The binder covers a mostly helical surface of the ribonuclease VapC, where alanines, leucines and isoleucines form nonpolar patches among charged side chains. It consists of two helices joined by a loop.

Target: MARLILDTGVLVAGVRGSGPLGALARTDDVGLPAIAVAEYLAGTLLDADPGRSAAQRAFLDEILQVVPVLDYDEGVAEHHAALLAHTRRSGEACGAHDLIIAATARSADRTIVTTDARAGFGELPGVEVRVVRP

Starting binder: MSERERERILREAEYYRGEMPLLREYLEAAARDGDSAARRRTRATAQRLYNGLQRVYEALLRELEQ

Predicted complex (target, then binder):
Amino acid sequence: MARLILDTGVLVAGVRGSGPLGALARTDDVGLPAIAVAEYLAGTLLDADPGRSAAQRAFLDEILQVVPVLDYDEGVAEHHAALLAHTRRSGEACGAHDLIIAATARSADRTIVTTDARAGFGELPGVEVRVVRP
Amino acid sequence: MSERERERILREAEYYRGEMPLLREYLEAAARDGDSAARRRTRATAQRLYNGLQRVYEALLRELEQ
Repeated sequence: MARLILDTGVLVAGVRGSGPLGALARTDDVGLPAIAVAEYLAGTLLDADPGRSAAQRAFLDEILQVVPVLDYDEGVAEHHAALLAHTRRSGEACGAHDLIIAATARSADRTIVTTDARAGFGELPGVEVRVVRP
Repeated sequence: MSERERERILREAEYYRGEMPLLREYLEAAARDGDSAARRRTRATAQRLYNGLQRVYEALLRELEQ
């Protein structure tokens, strides 16, 4: 049983009935970073179709009954500052969104699961990434 | 600070400038939402995230002023 943290893409795929969320939740200890939950919720406000918006919210409510949310707390903030400093010194092109996920993962000692093989996590210190098929 | 370094900090700050209003809009809407344990937890999670990211954004802006 691996200790995992899911990116926003894995959460979004799950609402569409696809991707690895269900299988991983059955076999592993899965968490959701606060930023992924917040982005998902903001997306429901931007969706013009009220039926889709309501279904998206109901899906998240169901998931959060069994999957913990990993908060952005002071520990995460310390890891975030360290990773930000790293990217400045190294010149590594990791986006701000991905640094937040990576900081949450490092703080929680969890492996990041993403469906995007191009995600820029792979050179951050103390960050492990598992790329999975959608 | 070099011009290249300043440009990098500006790009980092730009992500937060785009995201912070969306998070704020969610938090304001959620204040009027239904009141379940799950909804209270997601509101609290989003509020802590917003506060943390606000501090990062403010620190970036301070770097640009030096």

All structures and outcomes here reflect a model's prediction of the interface, and none comes from an experiment. Each trial mutates the working design, the best binder so far, and is judged against it.

What happens with glycine in place of Glu19 and tryptophan in place of Tyr26, both in the binder's first helix?

Result: The variant is a far poorer predicted binder, with no reliable placement on the target. Glu19 sits near the like-charged target Glu39, while Tyr26 rests against target Leu41 and Leu45. Glycine may loosen the helix, or tryptophan may crowd the leucines.

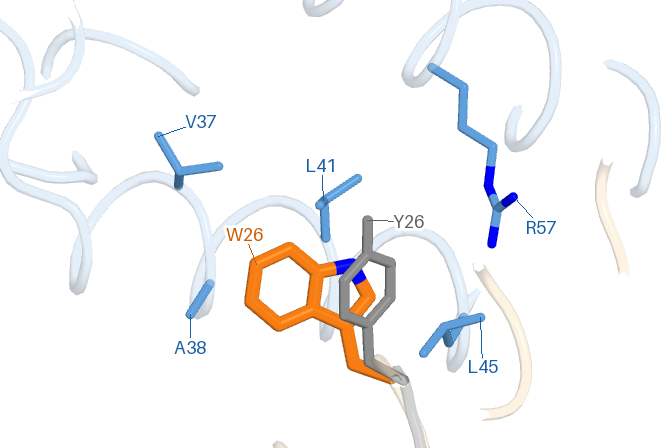
Tryptophan (orange) in place of Tyr26 (gray), with target residues including Leu41 and Leu45 in blue. Throughout, dashed lines are the polar contacts of just the one model drawn; the text goes by what most predictions agree on, which may be fewer bonds.

What about methionine in place of Tyr26, with arginine in place of Glu63 in the second helix?

Result: The modelled interaction gets much weaker, leaving the pose uncertain. Methionine gives up the aromatic ring, and arginine puts a positive charge where Glu63 forms a salt bridge with target Arg88. Either could be responsible.

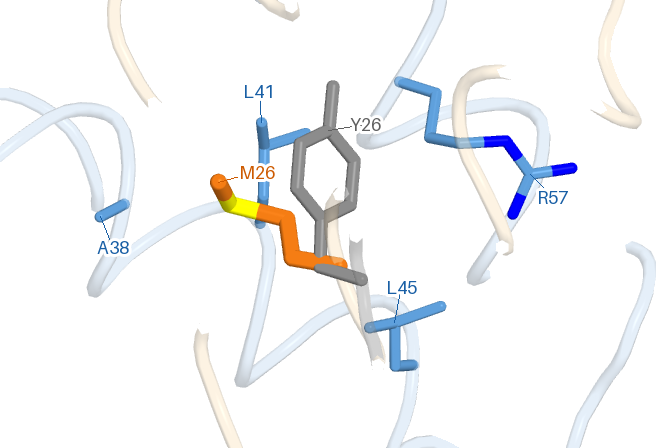
Methionine in place of Tyr26, with target Leu41 and Leu45.

How does the second helix take tyrosine in place of Arg39 and aspartate in place of Leu49?

Result: The pair is predicted to be strongly deleterious. Arg39 lies against target Arg57, and Leu49 nestles among target Ala34, Ile35 and Tyr72. The new contacts are unresolved, but burying a charge in that nonpolar patch is probably costly.

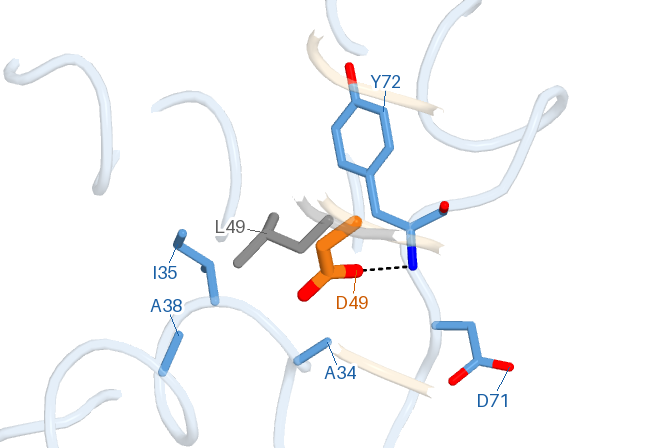
Aspartate in place of Leu49, with target Ala34, Ile35 and Tyr72.

What follows from glutamine in place of Arg8 and tryptophan in place of Glu63, near the binder's two ends?

Result: Binding is far less likely, by the model, and no clear arrangement emerges. Arg8 ordinarily touches target Gly91, and tryptophan cannot reproduce Glu63's salt bridge to target Arg88.

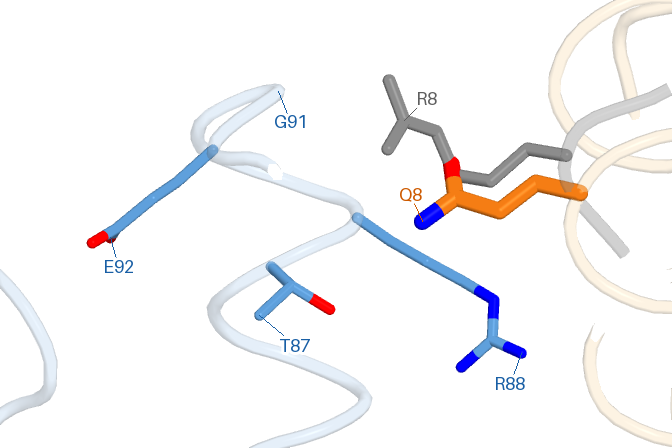
Glutamine in place of Arg8, with target Arg88 and Gly91.

How do phenylalanine in place of Gly52 and tyrosine in place of Val56 fare in the second helix?

Result: This is expected to be a much weaker binder. Gly52 grazes target Tyr72, and Val56 meets target His80. Two rings may not fit there, although the variant's placement is too uncertain to tell.

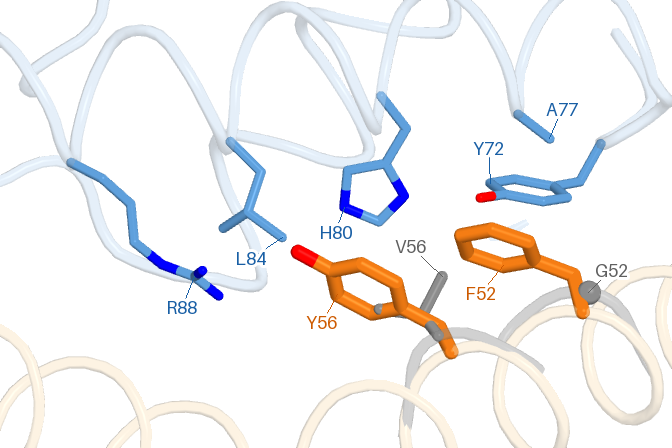
Phenylalanine in place of Gly52 and tyrosine in place of Val56, overlaid on the earlier pose, with target Tyr72 and His80.

What comes of arginine in place of Tyr15 in the first helix, plus glutamine in place of Glu63?

Result: Predicted binding is much weaker. Tyr15 lies against target Ala96, His97 and Ile100, whereas Arg15 finds no lasting partner. Gln63 holds target Arg88 by a hydrogen bond instead of a salt bridge, and binder Leu53 loses target Tyr72. Both lost packing and lost charge pairing may contribute.

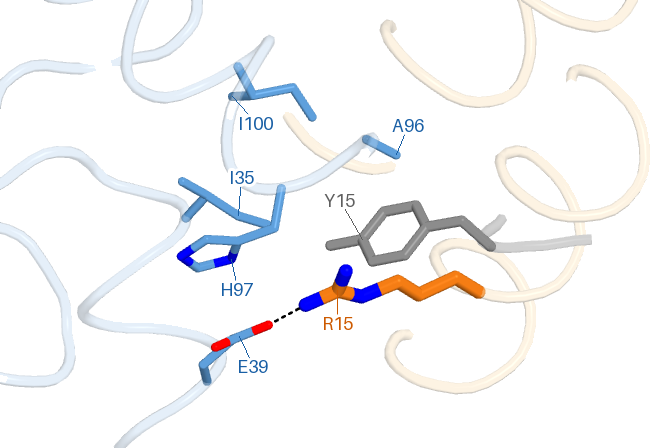
Arginine in place of Tyr15, with target Ala96, His97 and Ile100.

What if histidine stands in place of both Tyr15 and Tyr26?

Result: The model finds this variant far less likely to bind and cannot settle its position. Smaller, more polar rings may cover the patches around target Ile100 and Leu41 less well.

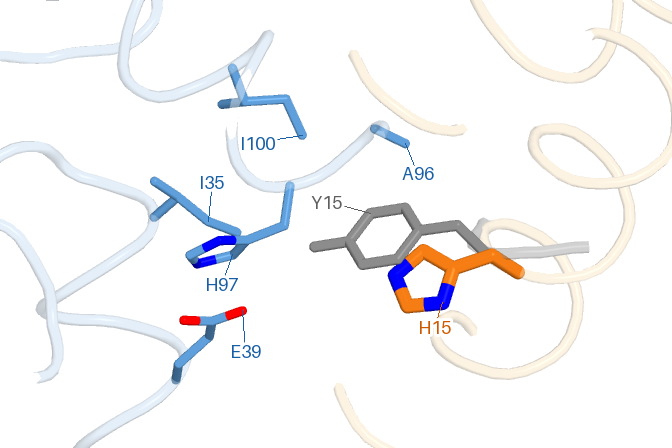
Histidine in place of Tyr15, overlaid on the earlier pose, with target Ala96, His97 and Ile100.

And histidine in place of Tyr26, with phenylalanine in place of Leu60 in the second helix?

Result: A much poorer predicted binder emerges, without a dependable pose. Leu60 only brushes target Leu84 and Arg88. Losing Tyr26's packing is again a plausible cause, though the added bulk at position 60 could also matter.

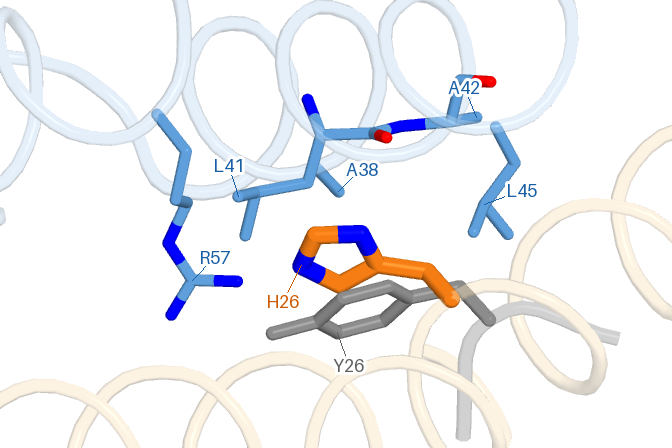
Histidine in place of Tyr26, overlaid on the earlier pose, with target Leu41 and Leu45.

What is the effect of glutamate in place of Ile9 in the first helix and alanine in place of Ser36 in the loop?

Result: The mutations are predicted to be highly deleterious. Ile9 leans on target Arg88, while Ser36 has no consistent contact. Glutamate could in principle pair with arginine, but no trustworthy structure shows it doing so, and isoleucine's packing may matter more.

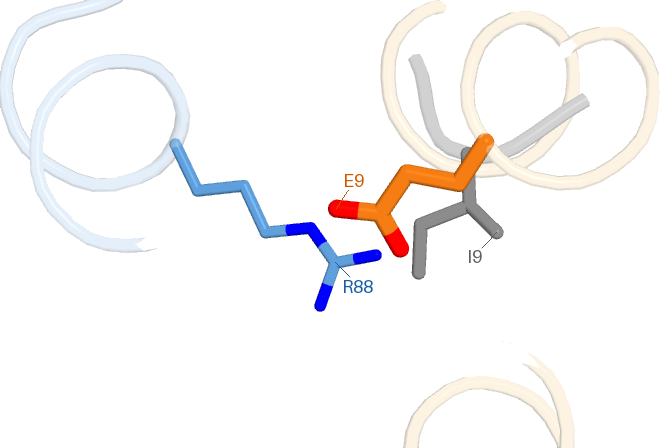
Glutamate in place of Ile9, with target Arg88.

How does the first helix take isoleucine in place of Leu23 and leucine in place of Glu25?

Result: This is a better predicted binder, and it becomes the working design. Glu25 hardly reaches target Leu45, but Leu25 packs against target Leu45 and Leu46, plausibly extending the hydrophobic interface. Ile23 keeps a light touch on target Ala38 and adds one on Ile35. Binder Glu19 also gains target Ile35, while binder Tyr16 loses target Ala96. The credit belongs to the pair.

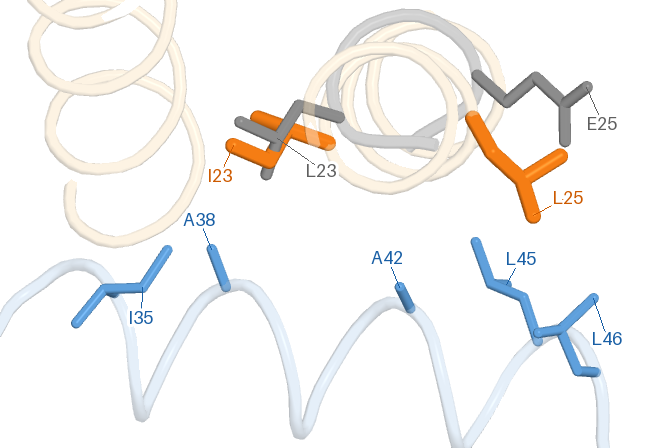
Isoleucine in place of Leu23 and leucine in place of Glu25, with target Ile35, Ala38, Leu45 and Leu46.

What do methionine in place of Leu49 and glutamine in place of Leu60 do?

Result: The modelled interaction weakens sharply, and the binder's position becomes unclear. Leu60 only skims target Arg88, while Leu49 fits against target Ala34, Ile35 and Tyr72. That patch may prefer leucine's branched shape, or glutamine may unsettle the binder itself.

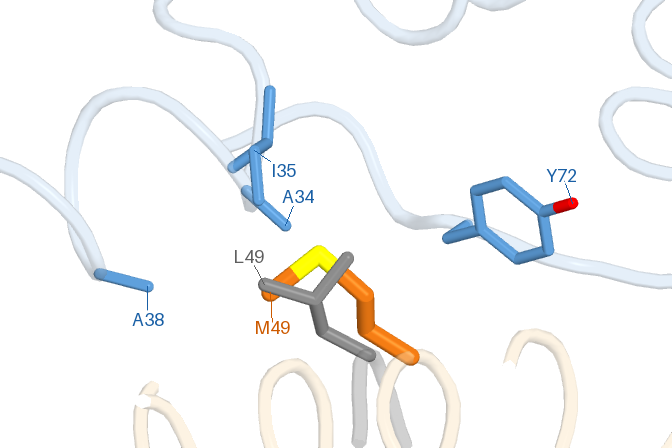
Methionine in place of Leu49, with target Ala34, Ile35 and Tyr72.

What about aspartate in place of Glu19 and methionine in place of Arg39?

Result: The variant is expected to bind far more weakly. Asp19 leaves target Ile35 and Glu39 for faint contacts around His97. Met39 trades target Arg57 for Leu41, Leu60 and Asp61. Two like-charge pairings disappear and binder Arg8 and Tyr16 gain packing, but binder Tyr15 loses target His97 and Ile100, and binder Tyr26 loses target Leu45. Those losses may outweigh the gains.

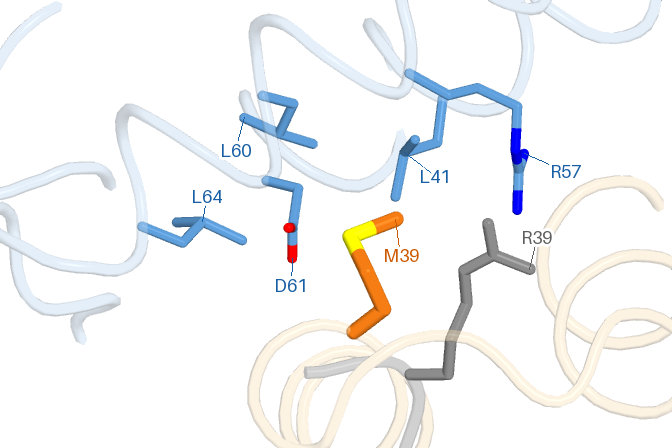
Methionine in place of Arg39, with target Leu41, Arg57, Leu60 and Asp61.

What happens with tyrosine in place of both Glu12 and Arg41, one in each helix?

Result: By the model, binding becomes much less likely, with no well-defined complex. Arg41 has no stable target partner, so losing Glu12's salt bridge to target Arg88 is the likelier explanation.

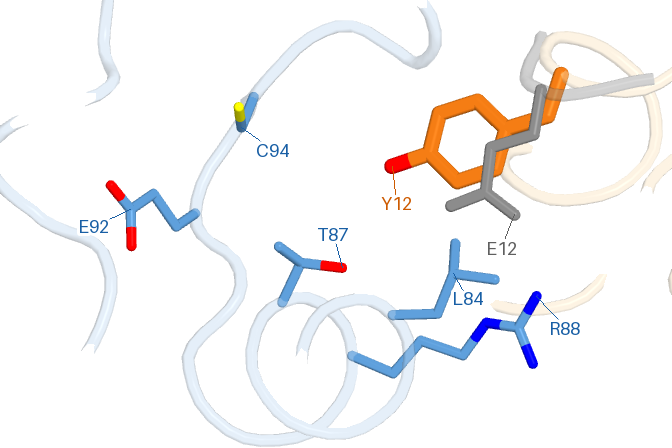
Tyrosine in place of Glu12, overlaid on the earlier pose, with target Leu84 and Arg88.

How do phenylalanine in place of Arg8 and leucine in place of Ile23 fare?

Result: Together they are predicted to be roughly neutral, and the working design stays. Phe8 packs against target Leu84, Thr87 and Arg88, where Arg8 makes only glancing contacts. Binder Glu5 takes over Glu12's salt bridge to target Arg88. Binder Leu23 and Glu19 lose target Ile35, and binder Leu25 loses target Leu45, so gains and losses may cancel.

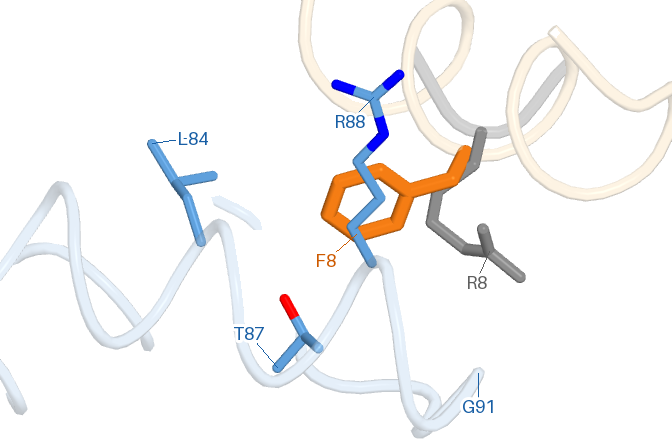
Phenylalanine in place of Arg8, with target Leu84, Thr87 and Arg88.

What if glutamine stands in place of both Glu12 and Tyr26?

Result: This makes a far poorer predicted binder. Gln12 touches target Ala96 instead of pairing with Arg88, and Gln26 meets target Ala38 and Leu41 but misses Leu45. Among other shifts, binder Tyr15 loses target Ile100. Glutamine apparently makes a poor substitute for the charge, the ring or both.

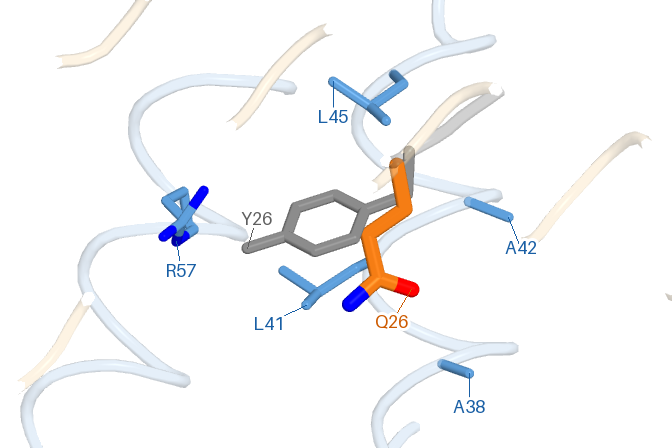
Glutamine in place of Tyr26, with target Ala38, Leu41 and Leu45.

What comes of valine in place of Thr45 and methionine in place of Ala46, in the second helix?

Result: The modelled interaction gets stronger, and both mutations are kept. Ala46 has no regular contact, whereas Met46 reaches target Ala34, Val37, Ala38 and Leu41. Val45 gives up threonine's hydrogen bond to target Asp71 and sits more loosely on Ala34 and Val69. Binder Leu22 gains target Ala42 and binder Arg8 hydrogen-bonds to the backbone of target Thr87, though binder Leu25 loses target Leu46. The added nonpolar packing may outweigh the losses, but neither mutation is tested alone.

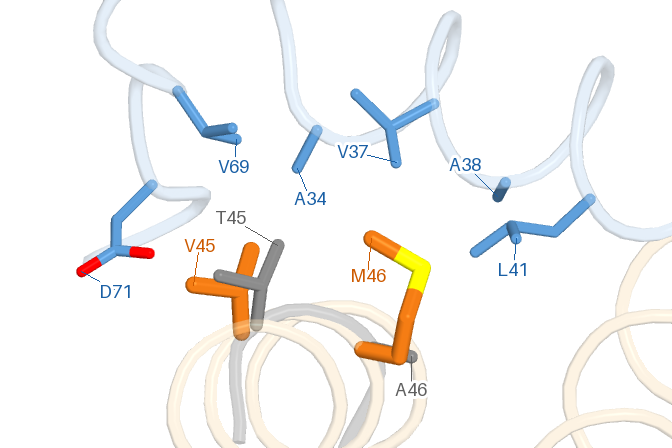
Valine in place of Thr45 and methionine in place of Ala46, with target Ala34, Val37, Leu41 and Asp71.

The best design overall carries Ile23, Leu25, Val45 and Met46: MSERERERILREAEYYRGEMPLIRLYLEAAARDGDSAARRRTRAVMQRLYNGLQRVYEALLRELEQ

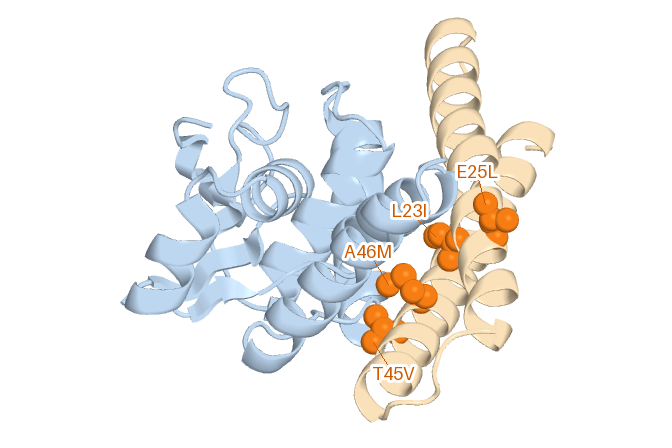
The final complex, with the target pale blue, the binder pale orange and the mutated side chains as orange spheres.

The predictions favor a binder that covers the target's nonpolar stretch from Ala34 to Leu45 with hydrophobic side chains: Leu22, Ile23, Leu25, Met46 and Leu49. They also favor binder tyrosines at 26, against target Leu41 and Leu45, and at 15, against target Ala96, His97 and Ile100. Around this core, binder Glu12 and Glu63 pair with target Arg88, Asp33 with target Arg57, Arg39 with target Asp61, and Arg48 with target Asp71, while binder Tyr16 hydrogen-bonds to target His80.

Because the mutations come in pairs, lessons about single positions remain inferences. Binder position 8 appears to accept either arginine or phenylalanine. The predictions argue against replacing binder Tyr15, Tyr26 or Leu49, removing the acids or Ile9 beside target Arg88, and putting rings at binder positions 52 and 56 together. They also disfavor relieving like-charge contacts when the tyrosines lose packing in exchange.